# A nanobody against a DUF4186 domain-containing protein

The nanobody covers two helical stretches and their adjoining loops on a DUF4186 domain-containing protein from Candidatus Pacearchaeota. This surface mixes acidic and basic side chains with a tyrosine and several aliphatic residues.

Target sequence: MDDIFNRLERSKFRSGIHLNEKEKNFVADKGMQKIGEDAYDIFDKKIRIKKDNDGKQTPWHGHSVFVAQHGTATCCRKCIEKWYKIPQNKVLDDNEIKFFLEIILRWIEKEAKN

Starting nanobody: QVQLVESGGGLVRTGGSLRLSCAASGSNLGKQQMKWYRQAPGLQREWIATIFTDGSTQYASSVEGRFTGSRENEETVYLYLNNLEPEDTAVYYCEVLVIRNLRIYWGQGTQVTVSS

Co-folded model of the target and the binder:
Amino acid sequence: MDDIFNRLERSKFRSGIHLNEKEKNFVADKGMQKIGEDAYDIFDKKIRIKKDNDGKQTPWHGHSVFVAQHGTATCCRKCIEKWYKIPQNKVLDDNEIKFFLEIILRWIEKEAKN
Amino acid sequence: QVQLVESGGGLVRTGGSLRLSCAASGSNLGKQQMKWYRQAPGLQREWIATIFTDGSTQYASSVEGRFTGSRENEETVYLYLNNLEPEDTAVYYCEVLVIRNLRIYWGQGTQVTVSS
Repeated sequence: MDDIFNRLERSKFRSGIHLNEKEKNFVADKGMQKIGEDAYDIFDKKIRIKKDNDGKQTPWHGHSVFVAQHGTATCCRKCIEKWYKIPQNKVLDDNEIKFFLEIILRWIEKEAKN
Repeated sequence: QVQLVESGGGLVRTGGSLRLSCAASGSNLGKQQMKWYRQAPGLQREWIATIFTDGSTQYASSVEGRFTGSRENEETVYLYLNNLEPEDTAVYYCEVLVIRNLRIYWGQGTQVTVSS
């Protein structure tokens, strides 16, 4: 867990991605339980199986989970393969999704404290 | 304290059908997104279906069109297996990921055997 955050910090692109004030308020309003539930749905629907439009399925803003996906390189299957070494054509199982949810929620919690 | 119990497995011939069920229980569990996996001998466990809380479904390409998931109630989901092939022989598991504690719970599995 800490190793991936250290690697993300060394990336100029990924370490430059942050929640804005509207997105922090969104997290505060929904609470972390609901944020986690939304993240699970998002990963199930958009990430579990590689999409034909891989690389374009995650908006940059709107839901705070989308921003977190860009900040953690979990926004598409190509990024997941590069950063996490999971083949992009593998159908993710829930152990892998659980791991990404832990990363997403930790990233959001860190950002919301700023 | 989450328990999942699968049932409905058995031996069928190619082209046959089965209905699997999964019943979930646990204090304050509520309605949960529930998934079906299967594991054939010598292979890794594979995801095959998701039944979302609103009753909508998703399927792995290997079973889409032949398998249908449905939700009966907050605690029980079904998986209808149609046009079964020998390659569908596996132990079928239901699974839930509980967000509150980020824990994955599995049922004991139910064996499906498809003979030619």

Every structure and binding outcome here comes from computation rather than experiment. Each mutant is compared with the parent, the best design so far, and its mutations are kept only where stated. Numbering is sequential along each chain, not an antibody scheme, and all mutations are in the binder.

## Around the target's aspartates

What do E95Y and R100I do in CDR3? Binder Glu95 lies against the like-charged target Asp94, and Arg100 grazes target Gln33. The mutant underperforms in silico. Tyr95 hydrogen-bonds to Asp94 and Ile100 rests on Gln33, but binder Lys35 loses contact with target Tyr40. These shifts do not clearly explain the result.

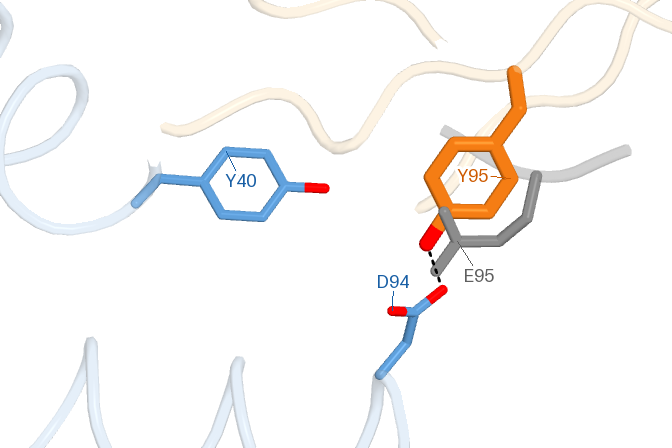
E95Y beside target Tyr40 and Asp94, with the old side chain gray, the new one orange and target residues blue. Each close-up shows one of several predicted models, with close polar atoms joined by dashes; the text follows the consensus of the predictions, so the two can differ.

How do Q33M and Q58W fare? Binder Gln33, in CDR1, touches target Tyr40 and hydrogen-bonds to Asp41, while Gln58, in CDR2, brushes target Asp44 and Lys45. This is a far poorer predicted binder. No reliable pose emerges; greasier side chains may suit this charged patch badly.

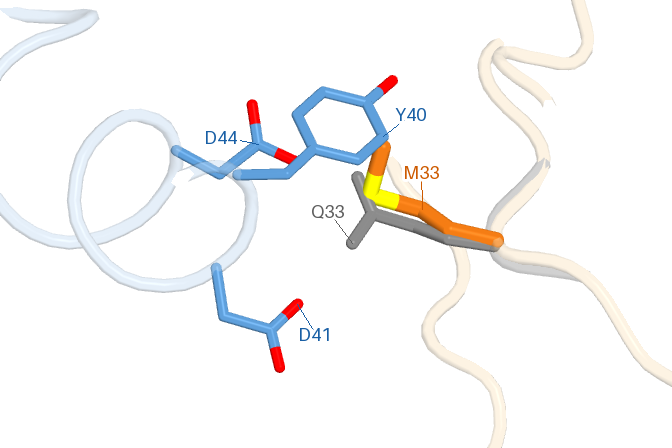
Q33M laid onto the parent's pose, with target Tyr40, Asp41 and Asp44.

What about E95R alone? It reverses the charge of binder Glu95, which faces target Asp94. The mutation is predicted to be neutral. Arg95 forms a salt bridge with Asp94 and a hydrogen bond to target Tyr40, but nears the positive target Arg48, which may offset the gain.

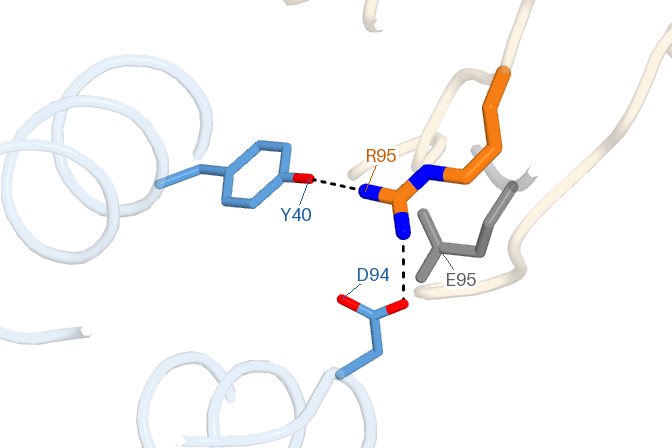
E95R with target Tyr40 and Asp94.

What follows from Q33H and Y59L? Binder Gln33 contacts target Tyr40 and Asp41, while Tyr59, in CDR2, hardly reaches target Ile49. The mutant outperforms the parent in silico, and both mutations are kept. His33 lies against target Tyr40, Asp41 and Asp44 and hydrogen-bonds to Asp44; Leu59 makes no lasting contact. The histidine plausibly helps, though its effect is not isolated.

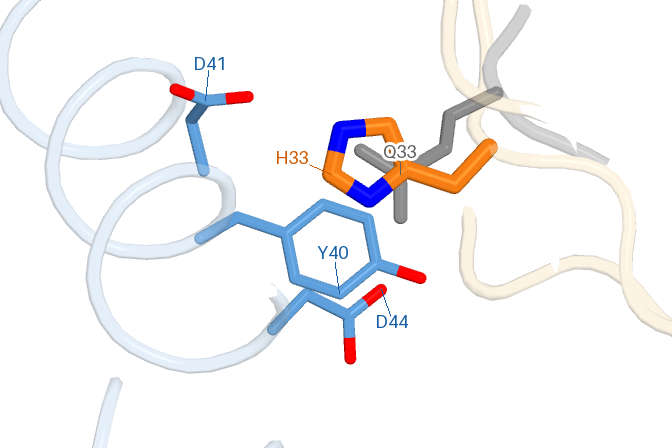
Q33H with target Tyr40, Asp41 and Asp44.

How do N28S and H33R in CDR1 compare? Binder Asn28 has no stable target contact, whereas His33 bonds to target Asp44. The pair is predicted to boost binding and joins the parent. Arg33 forms salt bridges with target Asp41 and Asp44 while resting on Tyr40, and Ser28 stays off the interface. Charge pairing is the likely reason, although Ser28 could contribute indirectly.

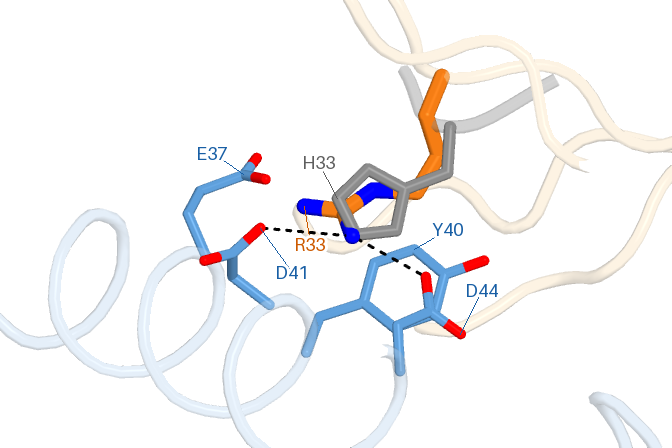
H33R with target Glu37, Tyr40, Asp41 and Asp44.

## The CDRs across both helices

What happens with T50Q and L102Y? Binder Thr50, in CDR2, skims target Asp44, and Leu102, in CDR3, leans on target Leu101. Together they are predicted to be strongly deleterious. Tyr102 shifts onto target Lys98, Glu102 and Leu105, Gln50 gains nothing, and binder Tyr37 loses its hydrogen bond to the target Asp94 backbone. The larger side chains may unsettle the fit.

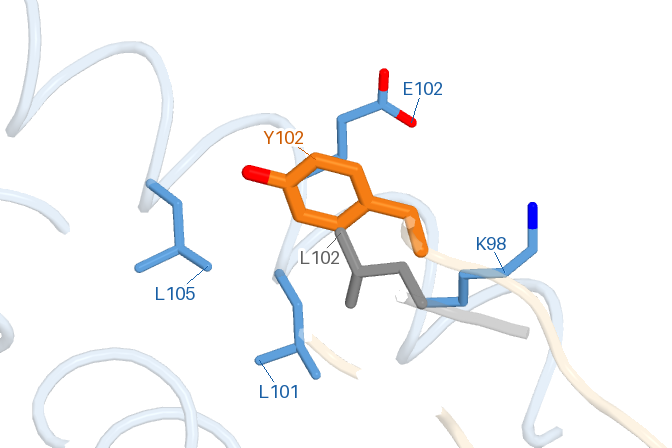
L102Y with target Lys98, Leu101, Glu102 and Leu105.

And Q58R with I104S? Binder Gln58 lightly touches target Asp44 and Ile49, while Ile104, in CDR3, nestles against target Asp94, Asn95 and Lys98. The mutant underperforms badly in silico. It cannot be placed with confidence, so lost isoleucine packing is only a possible cause.

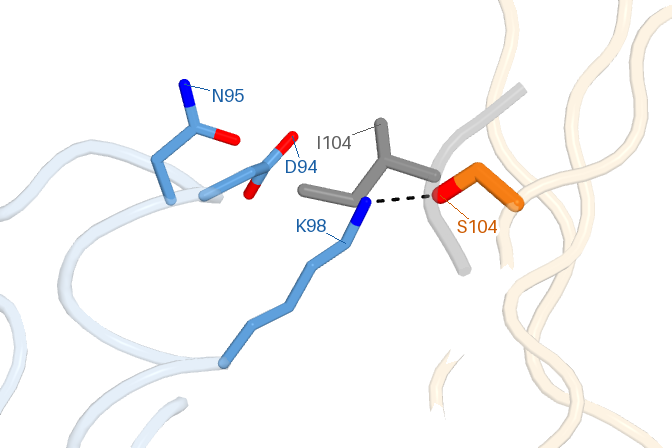
I104S with target Asp94, Asn95 and Lys98.

What if R33N accompanies L102Y? Binder Arg33 pairs with target Asp41 and Asp44, and Leu102 meets target Leu101. The result is a poorer predicted binder. Asn33 hydrogen-bonds to Asp44, while Tyr102 still touches Leu101 and bonds through its backbone to target Lys98. Losing the arginine's salt bridges probably matters.

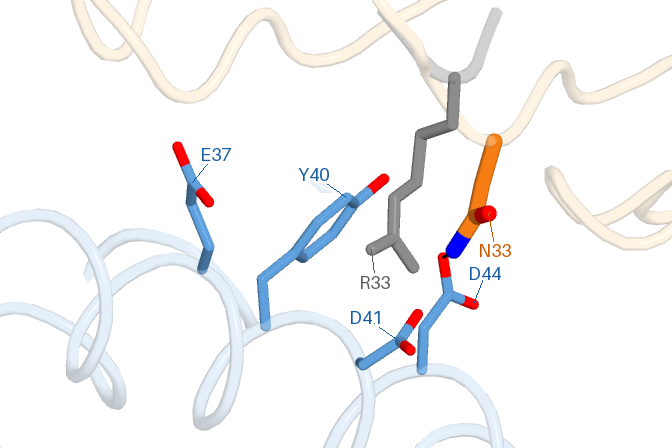
R33N with target Glu37, Tyr40, Asp41 and Asp44.

What comes of moving the arginine with Q32R and R33H? Binder Gln32 has no consistent target contact, while Arg33 bridges target Asp41 and Asp44. The move is predicted to diminish binding sharply. His33 hydrogen-bonds to Asp44, but Arg32 finds no steady partner, suggesting that the charge needs to sit at position 33.

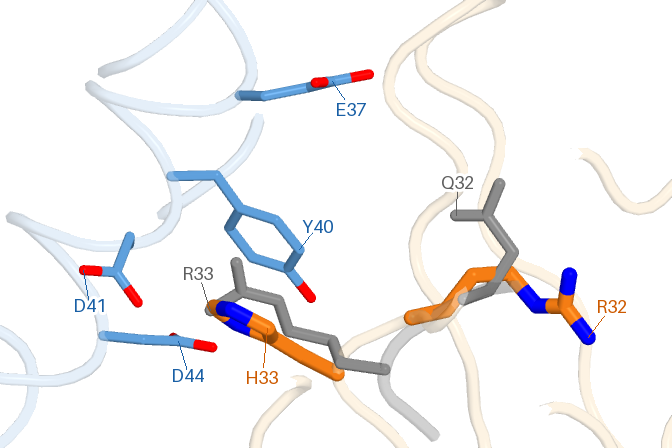
R33H and Q32R with target Glu37, Tyr40, Asp41 and Asp44.

How does CDR3 respond to E95M and I99P? Binder Glu95 adjoins target Asp94, and Ile99 covers target Gly36, Glu37 and Tyr40. Predicted binding is about unchanged. Met95 touches Asp94 without the like charge, and Pro99 retains Glu37 and Tyr40. Both may be tolerated, or their effects may cancel.

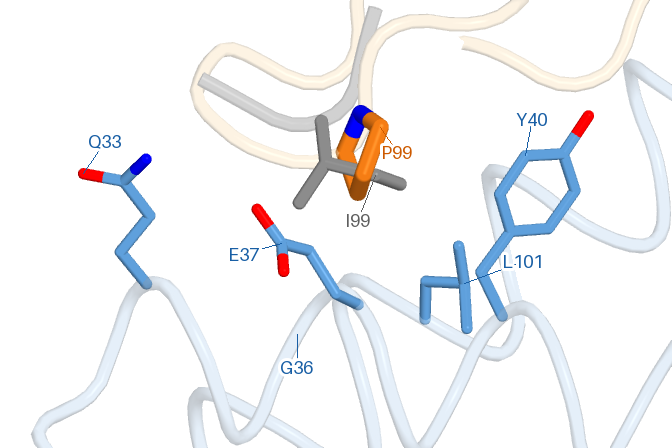
I99P with target Gln33, Gly36, Glu37, Tyr40 and Leu101.

What does E95K do by itself? Again the residue replaced is the binder glutamate beside target Asp94. This mutant is a much poorer predicted binder. Lys95 forms a salt bridge with Asp94, but hydrogen bonds vanish from binder Lys35 to target Tyr40 and from binder Tyr37 to the Asp94 backbone. That disturbance may outweigh the new pairing, although the contacts do not fully explain why arginine was tolerated in an earlier parent.

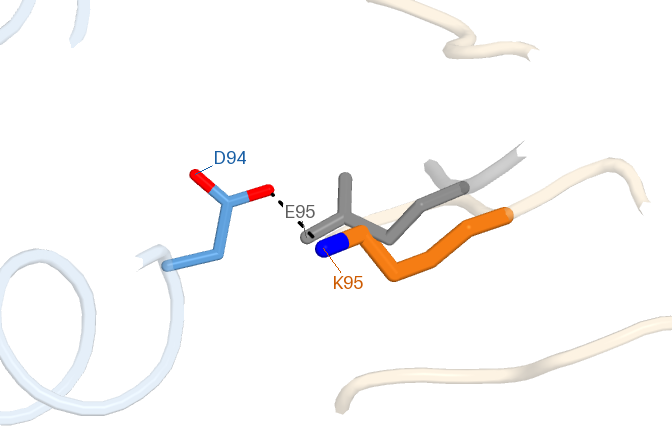
E95K with target Asp94.

## The face bearing target Tyr40, Asp44 and Lys45

How does Q58Y fare? Binder Gln58 makes only glancing contact with target Asp44 and Ile49. The mutation is predicted to be deleterious. Tyr58 settles against target Lys45 and binder Phe52 gains contact with Asp44, so the contacts leave the decline unexplained.

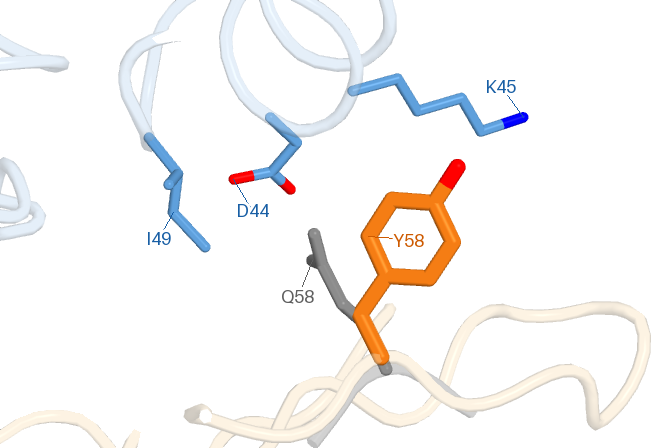
Q58Y with target Asp44, Lys45 and Ile49.

What about R33N with T50P? Binder Arg33 pairs with target Asp41 and Asp44, and Thr50 just reaches the latter. The mutant underperforms by a wide margin in silico. Asn33 hydrogen-bonds to Asp44, Pro50 still only grazes it, and binder Lys35 loses its salt bridge there. Beyond the lost charge pairing, proline may distort the CDR2 backbone.

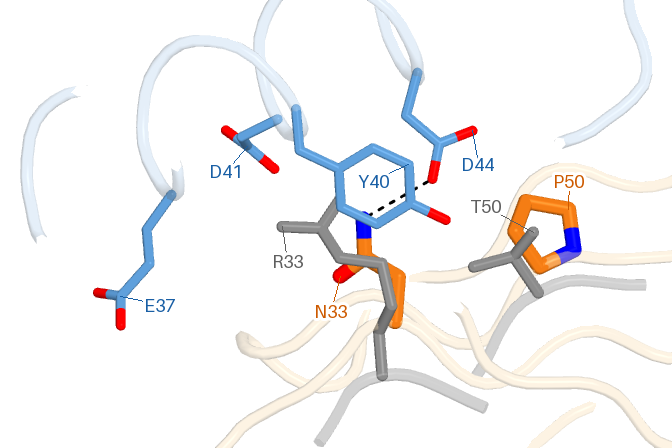
R33N and T50P with target Glu37, Tyr40, Asp41 and Asp44.

What do F52Y and I99F bring? Binder Phe52, in CDR2, rests on target Lys45, and Ile99 on target Gly36, Glu37 and Tyr40. They are predicted to diminish binding greatly. Tyr52 stays on Lys45, while Phe99 trades Tyr40 for target Leu101. A ring may fit poorly at position 99, though the added hydroxyl at 52 could also be responsible.

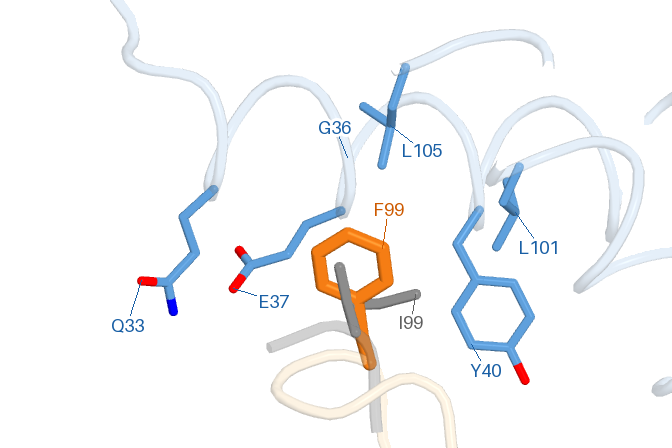
I99F with target Gln33, Gly36, Glu37, Tyr40, Leu101 and Leu105.

How do R33N and I99V behave together? Binder Arg33 engages target Asp41 and Asp44, while Ile99 spans target Gly36, Glu37 and Tyr40. They yield a poorer predicted binder. Val99 keeps the same partners, whereas Asn33 replaces the salt bridges with a hydrogen bond to Asp44, again making the lost charge the likelier cause.

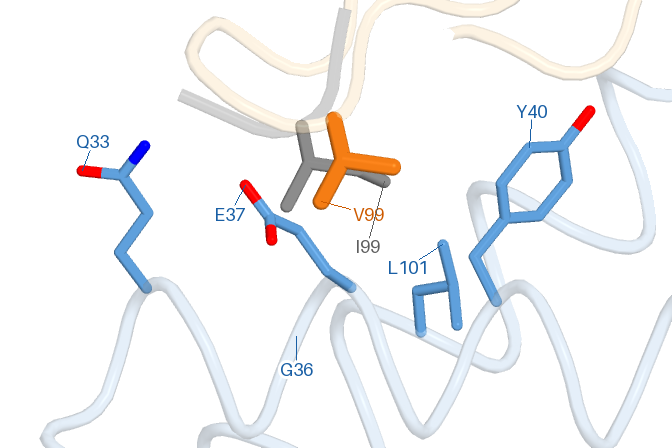
I99V with target Gln33, Gly36, Glu37, Tyr40 and Leu101.

And R33F with L102D? Binder Arg33 is paired with target Asp41 and Asp44, and Leu102 sits against target Leu101. The combination is predicted to be highly deleterious. There is no dependable pose to inspect, but removing both a charge match and a hydrophobic contact could account for it.

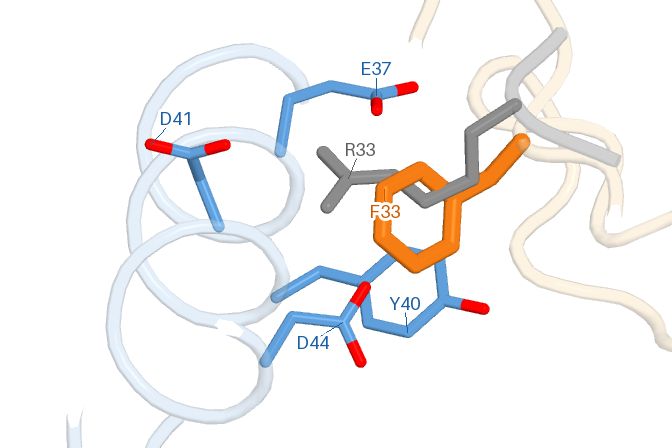
R33F laid onto the parent's pose, with target Glu37, Tyr40, Asp41 and Asp44.

What does K35Q do in CDR1? Binder Lys35 hydrogen-bonds to target Tyr40 and forms salt bridges with Asp44 and Asp94, close to the positive target Arg48. The mutation is predicted to be beneficial and is carried forward. Gln35 hydrogen-bonds to Tyr40 and Asp44, and binder Thr50 and Gln58 now bond to Asp44 too. Relief from repulsion by Arg48, together with this network, appears to outweigh the lost salt bridges.

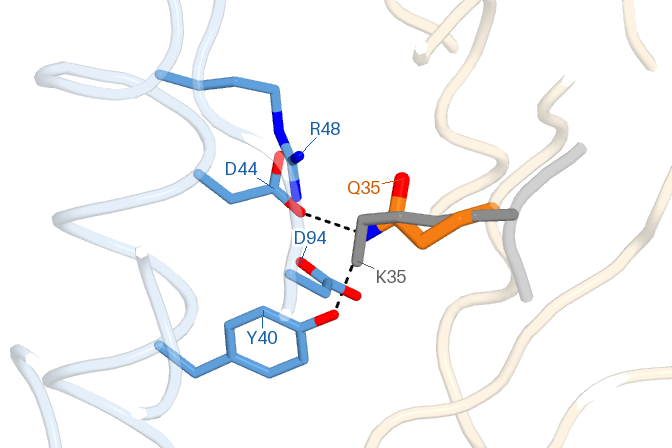
K35Q with target Tyr40, Asp44, Arg48 and Asp94.

How do T50F and Q58M fare? Binder Thr50 and Gln58 both hydrogen-bond to target Asp44, with Gln58 also reaching its backbone. The mutant is a far poorer predicted binder. Its placement is uncertain, but neither new side chain can donate those bonds, which may explain the drop.

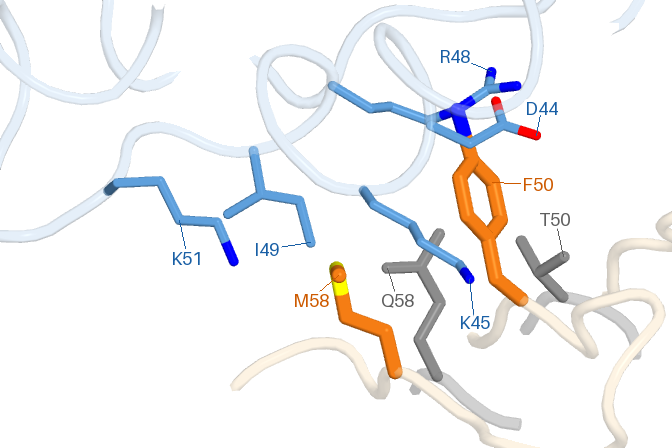
Q58M and T50F with target Asp44, Lys45, Arg48, Ile49 and Lys51.

## The whole interface

The best design carries N28S, Q33R, K35Q and Y59L, and far outperforms the starting nanobody in silico, with a confidently modelled interface.

Its sequence: QVQLVESGGGLVRTGGSLRLSCAASGSSLGKQRMQWYRQAPGLQREWIATIFTDGSTQLASSVEGRFTGSRENEETVYLYLNNLEPEDTAVYYCEVLVIRNLRIYWGQGTQVTVSS

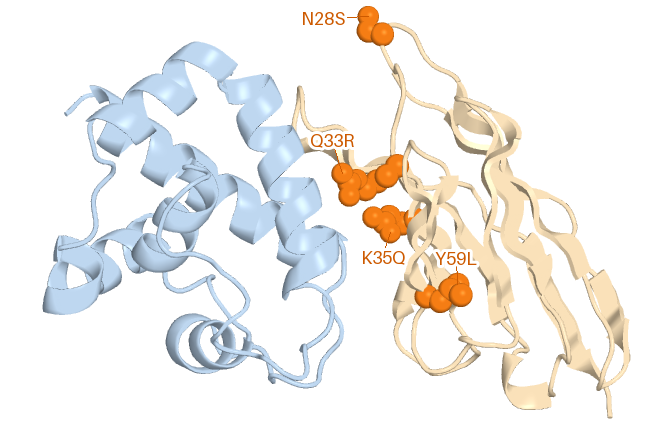
The final complex, with the target pale blue, the binder pale orange and side chains that differ from the start as orange spheres.

What does this target want from a binder? The predictions favor a polar network around target Tyr40, Asp41 and Asp44. On the binder, that means arginine at 33 to pair with both aspartates, neutral glutamine at 35, and the hydrogen-bond donors Thr50 and Gln58. The gain from Gln35 is isolated by a single mutation, whereas the case for Arg33 rests on several double mutants.

Around this network, the favored design keeps its aromatic and aliphatic contacts. Framework Tyr37 meets target Asp93 and Asp94, framework Trp47 covers target Arg48, Ile49 and Val91, and binder Phe52 lies on target Asp44 and Lys45. In CDR3, Leu97, Ile99 and Ile104 rest against the helices.

The predictions argue against removing or relocating the binder's Arg33 and against bulkier residues at 50 or 58. Mutants with phenylalanine at 99, tyrosine or aspartate at 102, or serine at 104 also underperform, though each carries a second mutation. Avoid adding a salt bridge for its own sake: at binder position 95, pairing with target Asp94 is predicted to be neutral at best.